The target was a stress-response A/B barrel domain-containing protein from Ophiocordycipitaceae.

Target sequence: MAKMTIFHIVLFQFKEGLSKAEVKAASEGMVAIDTKCLHPKTKRPYVRNRMGGINNSPEGRARGMTHGYICEFDNEEDRIYYLEEDPAHKEWVQHVKPYLAGAQVVDFVPGVHV

Starting minibinder sequence: MTKEEFKEKILELFDDALKEDNEKSFKAAFHFFSYMAKDYRSKGFSEEIDKLSEELIKKYKEEKNQ

Folding the sequences together gives this model.
């Protein structure tokens, strides 16, 4: 089967008025949850290459998004489990939500344009 | 992340919280520490986590006593 890696991009707008430590803790936590996300069958990490940080784009096209994060899933089943079932993901979403004014998500498979 | 990377990140977070010197900053730093420490304890690094916790508490108390 051809590899159908899914890239998962999340942009956060953190609320104004948060302290530097609050933003840093939340941002580090967003990157770090991959170590807590374990596949329901293999019991191994399945969220690949998670990384992210502050939006430092100079172009003026951020539309309020202050931070960006990316990871990969090996397949659609893993993405569905992450989004809908994974207890570490659910716990993190509840934890981070009060810090956010907004979020945007874009997913793609490399090379699939239509 | 490795336990070494975690230690570096949490010490940096505590330093930021000390500079900001407000309750919400320390609360966020302690929460992140507690959240990640559980994972490292389950991997057998409880002694290292205990030492790190003691270091963080000491840093906090020293700053509050100045």
């Amino acid at each position: 089967m051809a590899k159908m890696t899914i890239f998962h991009i999340v942009l956060f707008q953190f609320k104004e008025g948060l302290s530097k430590a609050e933003v840093k803790a939340a941002s580090e936590g967003m990157v770090a949850i991959d170590t807590k996300c374990l596949h329901p069958k293999t019991k191994r990490p399945y969220v690949r290459n998670r990384m992210g940080g502050i939006n430092n784009s100079p172009e003026g096209r951020a539309r309020g998004m202050t931070h960006g994060y990316i990871c990969e899933f090996d397949n659609e089943e893993d993405r569905i489990y992450y989004l809908e079932e994974d207890p570490a993901h659910k716990e993190w979403v509840q934890h981070v939500k009060p810090y956010l004014a907004g979020a945007q998500v874009v997913d793609f498979v490399p090379g699939v344009h239509v | 992340m490795t336990k070494e990377e975690f230690k570096e990140k949490i010490l940096e977070l505590f330093d930021d919280a000390l500079k900001e010197d407000n309750e919400k900053s320390f609360k966020a730093a302690f929460h992140f520490f507690s959240y990640m420490a559980k994972d490292y304890r389950s991997k057998g690094f409880s002694e290292e986590i205990d030492k790190l916790s003691e270091e963080l508490i000491k840093k906090y108390k020293e700053e509050k006593n100045q």

All structures and binding outcomes described here were predicted by computation, and none was measured in an experiment.

## Candidate 1

With the mutations K9->R, H31->G and Y35->F, the binder was predicted to bind worse than the starting design, which remained the baseline. In the binder's first helix, K9 had formed a salt bridge with target E28. In its second, H31 had hydrogen-bonded to target H95, and Y35 had rested against target K36, E91 and W92. The mutant could not be placed reliably on the target. Glycine removes the histidine side chain and tends to destabilize helices, a plausible cost, although it was not tested alone.

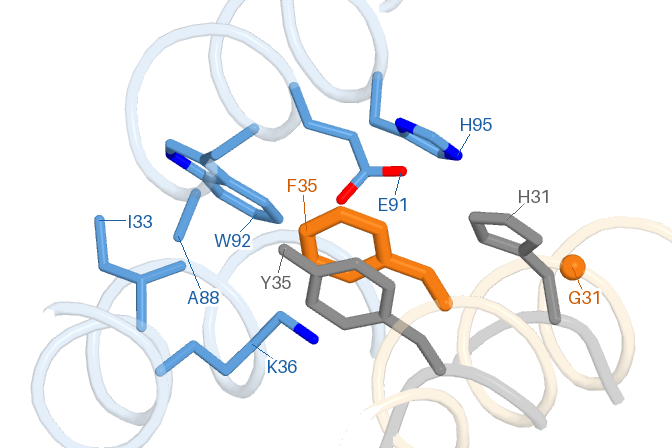
Binder Y35->F and H31->G near target K36, E91, W92 and H95, with old side chains in gray, new ones in orange and target residues in blue. The close-ups each come from a single predicted structure, whose polar contacts are dashed; the text goes by what most predictions agree on, which may be fewer bonds.

## Candidate 2

The single mutation L13->F lowered predicted affinity and was discarded. From the binder's first helix, L13 had fitted against target A21, K24 and A25. No dependable model of the new complex emerged, but a rigid aromatic ring may have been too bulky for a spot so close to the target helix.

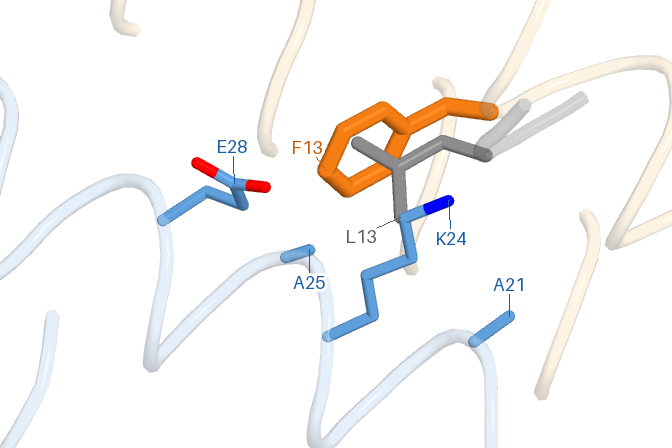
Binder L13->F beside target A21, K24, A25 and E28.

## Candidate 3

Combining D16->Y with H31->N had a negative predicted effect, so the baseline stood. Binder D16 had touched target K20 and paired with the charge of target K24, while binder H31 had lain against target H95. Tyrosine cannot form that salt bridge, and asparagine lacks the histidine ring. With the mutant's placement uncertain, neither change could be singled out.

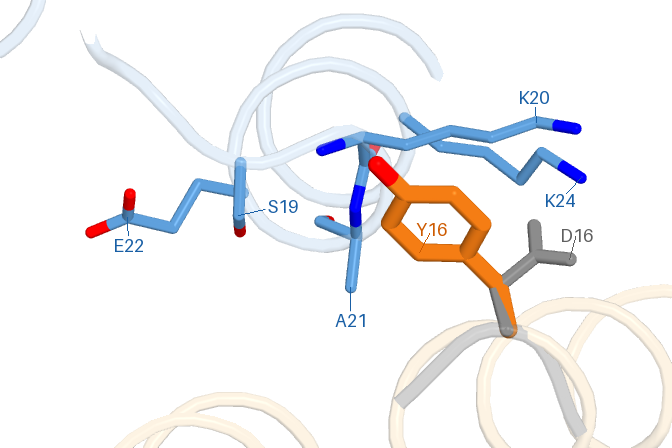
Binder D16->Y, overlaid on the baseline pose, near target K20, A21 and K24.

## Candidate 4

A binder carrying K9->Y, E20->N and F32->Y was expected to be much weaker and was set aside. The mutations removed the charge that paired with target E28, shortened the side chain that hydrogen-bonded to the backbone of target K20 and A21, and added a hydroxyl to the ring lying over target E28 and G29. Any of these could have mattered, and the new contacts were unresolved.

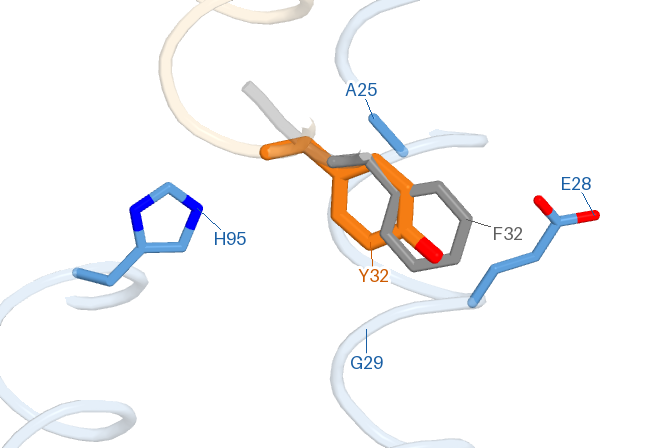
Binder F32->Y among target A25, E28, G29 and H95.

## Candidate 5

The modelled interaction got weaker with K9->R, A17->V and N22->Y, and none was kept. Binder K9 had paired with target E28, whereas A17 in the first helix and N22 in the following loop had only grazed target A21 and S19, respectively. Larger residues may have crowded this edge, but there was no trustworthy bound structure to confirm it.

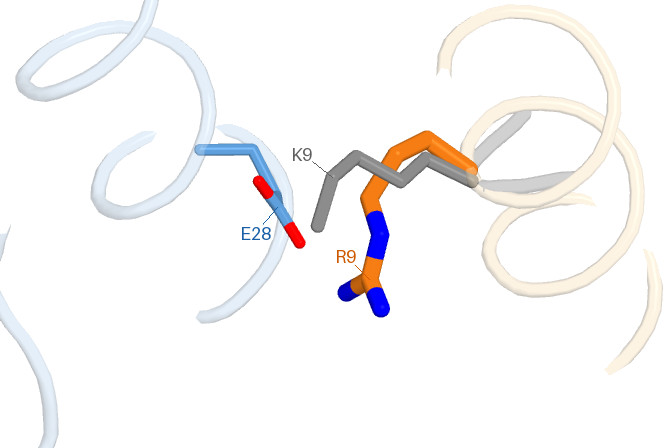
Binder K9->R, superimposed on the baseline pose, opposite target E28.

## Candidate 6

With L13->I alone, predicted affinity was much higher, and this design became the baseline. Binder I13 met the same target residues as leucine had: A21, K24 and A25. Nearby, binder D16 gained contact with target A21 and binder F32 with target A25, while binder Y35 lost contact with target E91.

Isoleucine is the same size as leucine but branches closer to the backbone. That shape may have let the helices settle together in a way that neither leucine nor the larger phenylalanine allowed, although the modest contact changes did not fully explain so large an effect.

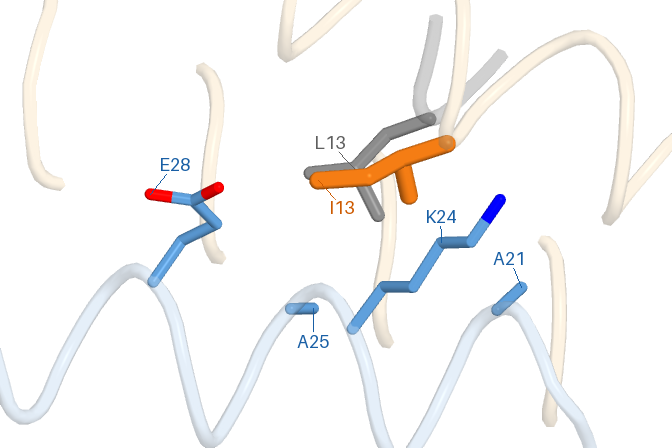
Binder L13->I against target A21, K24, A25 and E28.

## Candidate 7

Adding K9->R, E20->D and Y35->F to the I13 baseline had a strongly negative predicted effect, and the set was dropped. Binder R9 kept the salt bridge to target E28, and F35 added contacts with target G29 and I33. However, binder D20 lost the hydrogen bonds to the backbone of target K20 and A21, making the shorter acid a likely cause. Binder F32 also parted from target A25, and binder D39 lost a salt bridge to target K36.

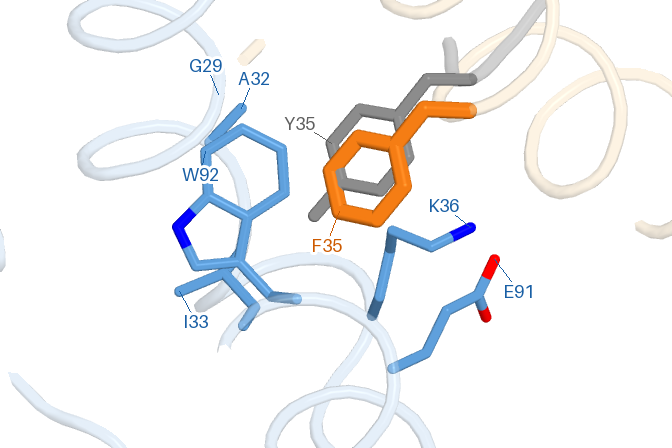
Binder Y35->F near target G29, I33, K36 and W92.

## Candidate 8

The double mutant A28->T, M36->Y was predicted to bind far worse, leaving the baseline unchanged. Both positions lay in the binder's second helix, where A28 had contacted target E22 and M36 had contacted target A32. Each replacement added bulk and a hydroxyl group, perhaps more than these sites could accommodate, but the complex was too uncertain to show a clash.

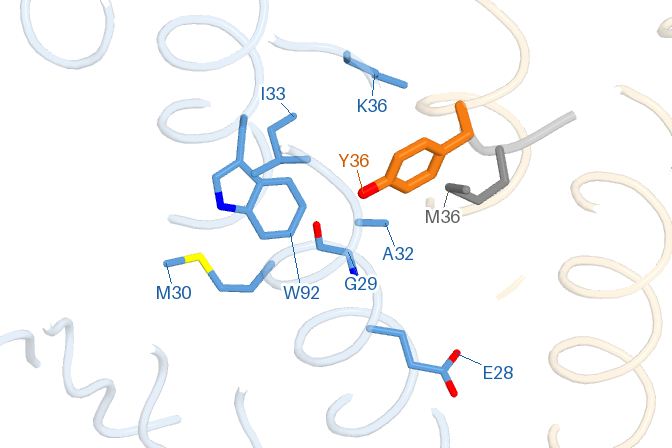
Binder M36->Y near target G29, A32, I33 and K36.

## Candidate 9

Predicted affinity was far lower after I13->M, A28->N and F32->G, which were not retained. Binder I13 and F32 had together covered the target helix from A21 to G29, with binder A28 alongside at target E22. No clear binding mode was found. Deleting the ring and replacing isoleucine with a more flexible chain probably eroded the central packing, though the individual effects were not separated.

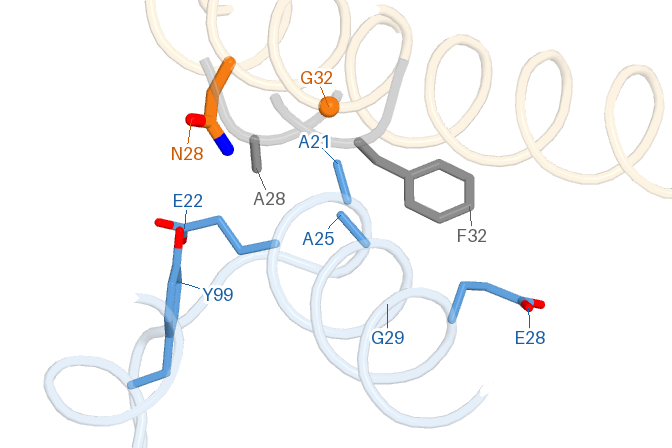
Binder A28->N and F32->G, laid onto the baseline pose, near target E22, A25, E28 and G29.

## Candidate 10

The pair E20->D and Y35->F made the modelled interaction much weaker and was rejected. As in candidate 7, binder F35 reached target G29 and I33, but D20 scarcely reached target S19, K20 and A21, and the salt bridge from binder D39 to target K36 disappeared. Since binder K9 was unchanged here, arginine was not needed to produce the large loss.

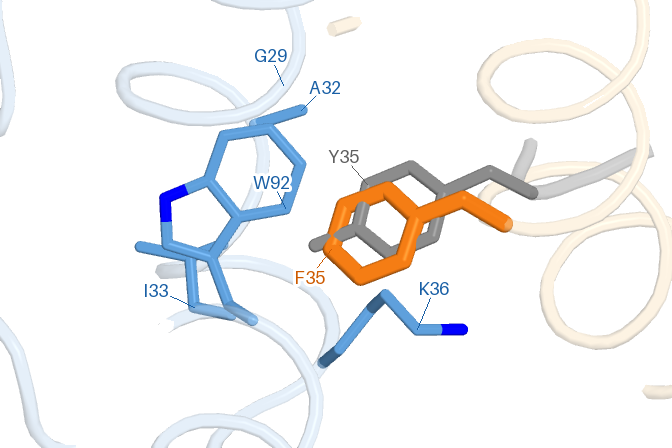
Binder Y35->F beside target G29, A32, I33, K36 and W92.

## Candidate 11

The design with D16->L, N22->E and Y35->F was expected to be a stronger binder, and all three mutations joined I13 in the baseline. Binder L16 gave up the salt bridge to target K24 but still lay against target K20, A21 and K24. Lysine has a long hydrocarbon stem, which may have made leucine a suitable neighbor. Binder F35 added target I33 to its contacts and kept the backbone hydrogen bond with target K36, while binder E22 only brushed target S19.

Elsewhere, binder M1 gained contact with target A32, and I13 exchanged target A21 for E28. Binder E20 and F32 lost contact with target S19 and A25, respectively, and binder E12 came near the like charge of target E28. The net gain could not be assigned to one mutation.

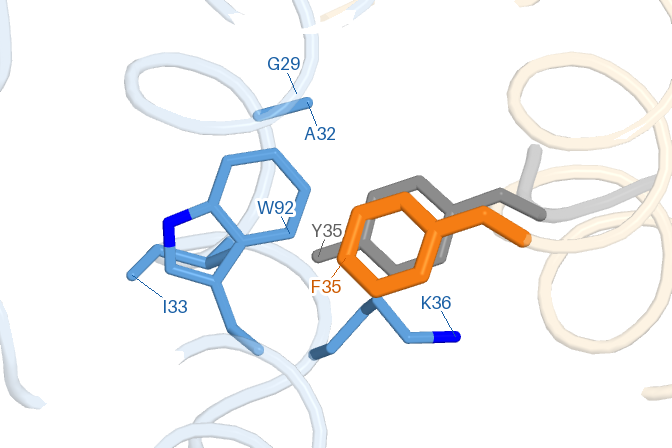
Binder Y35->F alongside target I33, K36 and W92.

## Candidate 12

On its own, E20->D lowered predicted affinity, so glutamate stayed. Binder E20 had hydrogen-bonded to the backbone of target K20 and A21, at the start of a helix, where exposed amide groups favor an acidic partner. Aspartate has the same charge but is one methylene group shorter, and it made only glancing contact. This isolated change suggested that reach mattered, and that it had contributed to the losses in candidates 7 and 10.

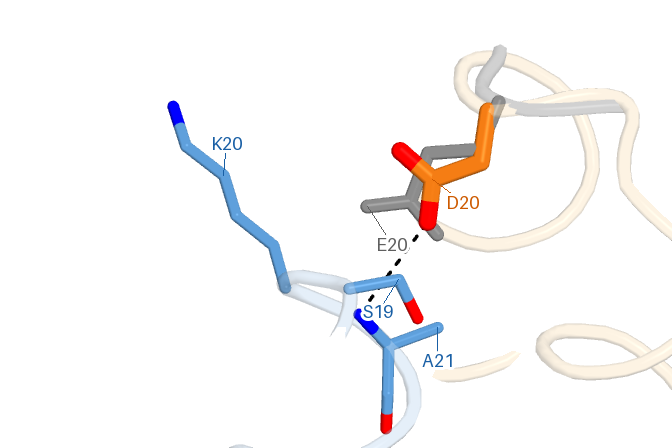
Binder E20->D next to target S19, K20 and A21.

## Candidate 13

The mutation K9->R left predicted affinity essentially unchanged and was not adopted. Arginine preserved the salt bridge to target E28 but approached the positive charge of target K24. Binder M1 gained a backbone hydrogen bond with target T35, and binder F35 and M36 gained contacts with target E91 and T35, respectively. Binder D39, however, lost its salt bridge to target K36. The gains and losses apparently cancelled.

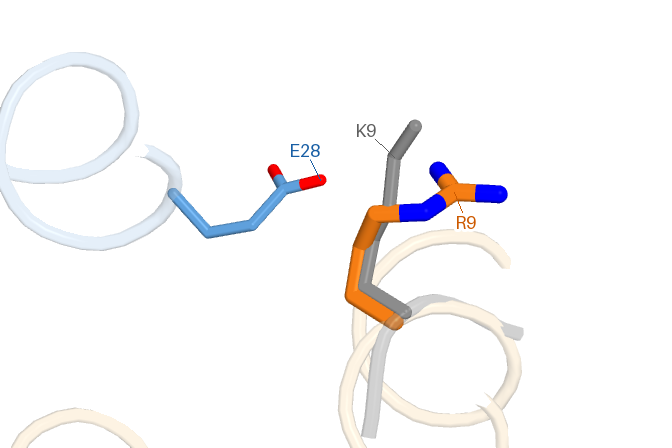
Binder K9->R facing target E28.

## Candidate 14

The predicted effect of the charge reversal E20->K was strongly negative, and the baseline was retained. Lysine cannot accept the hydrogen bonds that binder E20 had received from the backbone of target K20 and A21, and a positive charge is poorly suited to the start of a helix. This reading agreed with the aspartate result, although the mutant's position on the target was unresolved.

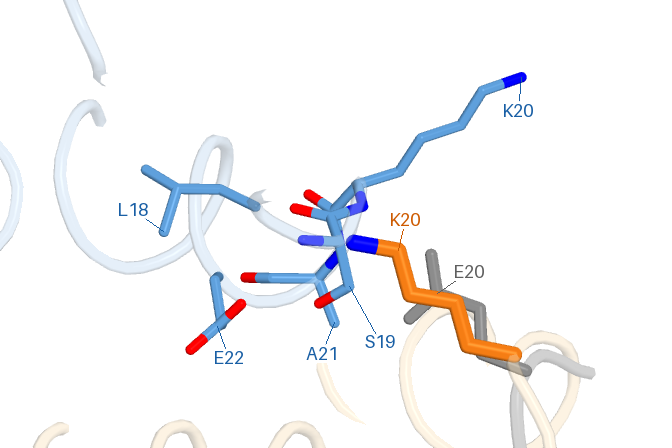
Binder E20->K, overlaid on the baseline pose, near target S19, K20 and A21.

## Candidate 15

With K9->H, L16->E and F32->K, the design was predicted to bind much worse and was discarded. Histidine, being mostly neutral, was probably a poorer partner for target E28. The other mutations put charges where binder L16 had covered target K20, A21 and K24 and where binder F32 had covered target E28 and G29. Lost hydrophobic packing was a reasonable inference, but no reliable geometry supported it.

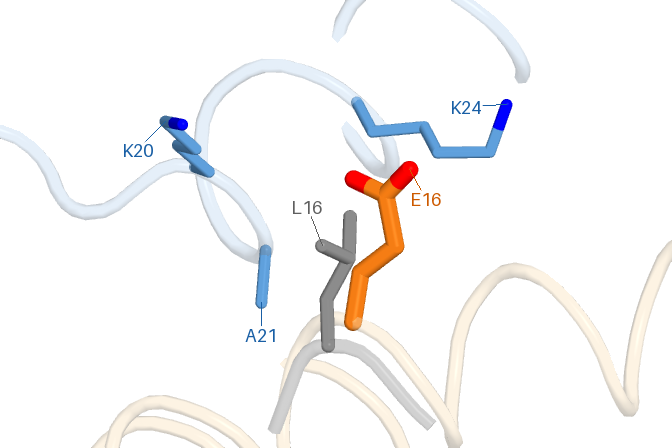
Binder L16->E, superimposed on the baseline pose, beside target K20, A21 and K24.

## Candidate 16

The modelled interaction got far weaker with binder K24->Y, so lysine was kept. This second-helix residue had formed a salt bridge with target E22 and a hydrogen bond to the backbone of target G17. Tyrosine's contacts could not be established, but it presumably lacked the charge and flexibility to serve both partners.

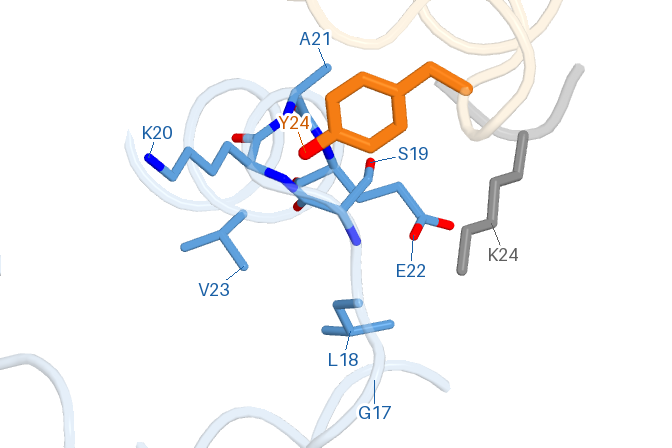
Binder K24->Y, laid onto the baseline pose, near target G17, S19 and E22.

## Candidate 17

Together, binder mutations K24->N, F35->M and D39->F gave a much lower predicted affinity and were not carried forward. They removed the charges that had paired with target E22 and K36, along with the ring that had met target I33, K36 and W92. No convincing complex was obtained. Given candidate 16, losing binder K24 might have been enough, so the other mutations could not be judged individually.

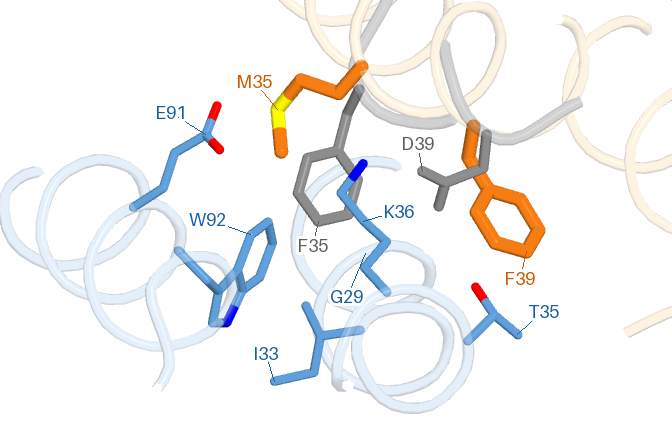
Binder F35->M and D39->F, overlaid on the baseline pose, near target I33, K36 and W92.

## Candidate 18

The combination of K9->R and D39->T was predicted to bind better and became the baseline. Binder R9 again paired with target E28 while lying near target K24, and the extra contacts with target T35 and E91 seen in candidate 13 returned. In the second helix, binder T39 replaced the salt bridge to target K36 with a hydrogen bond. Because K9->R alone had been neutral, the comparison pointed to threonine, at least alongside R9. It may have engaged target K36 in an arrangement where aspartate no longer paired with it.

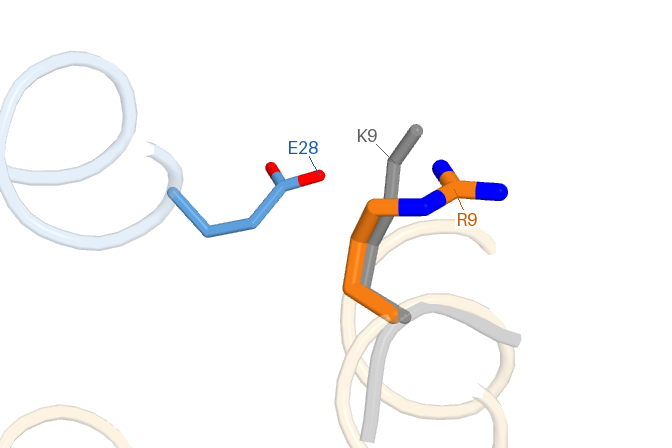
Binder K9->R beside target E28.

## The resulting design

Candidate 18 was the best overall. It carried K9->R, L13->I, D16->L, N22->E, Y35->F and D39->T, had a confidently modelled interface, and was expected to be a far stronger binder than the starting design.

Final sequence: MTKEEFKERILEIFDLALKEDEEKSFKAAFHFFSFMAKTYRSKGFSEEIDKLSEELIKKYKEEKNQ

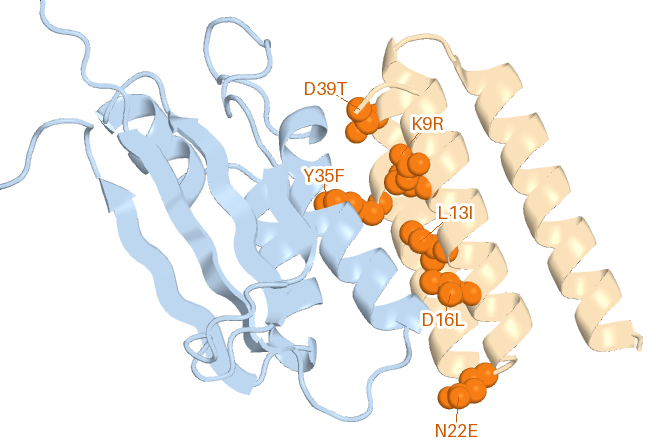
The whole complex, with the target in pale blue, the binder in pale orange and side chains that differ from the start as orange spheres.

The predictions favored a closely fitted hydrophobic face along the target helix running from K20 to K36. Isoleucine at binder position 13 had the clearest support. Binder L16, A28, F32, F35 and M36 completed that face, and H31 met target H95, although these positions were varied only in combinations.

Around this face, the predictions favored glutamate at binder position 20 to reach the backbone of target K20 and A21, lysine at 24 for target G17 and E22, and lysine or arginine at 9 for target E28. Alongside R9, threonine at 39 suited target K36. The binder changes to avoid were phenylalanine at 13, a shorter or positive side chain at 20 and tyrosine at 24, with less direct evidence against replacing H31 or F32 or enlarging A28 and M36.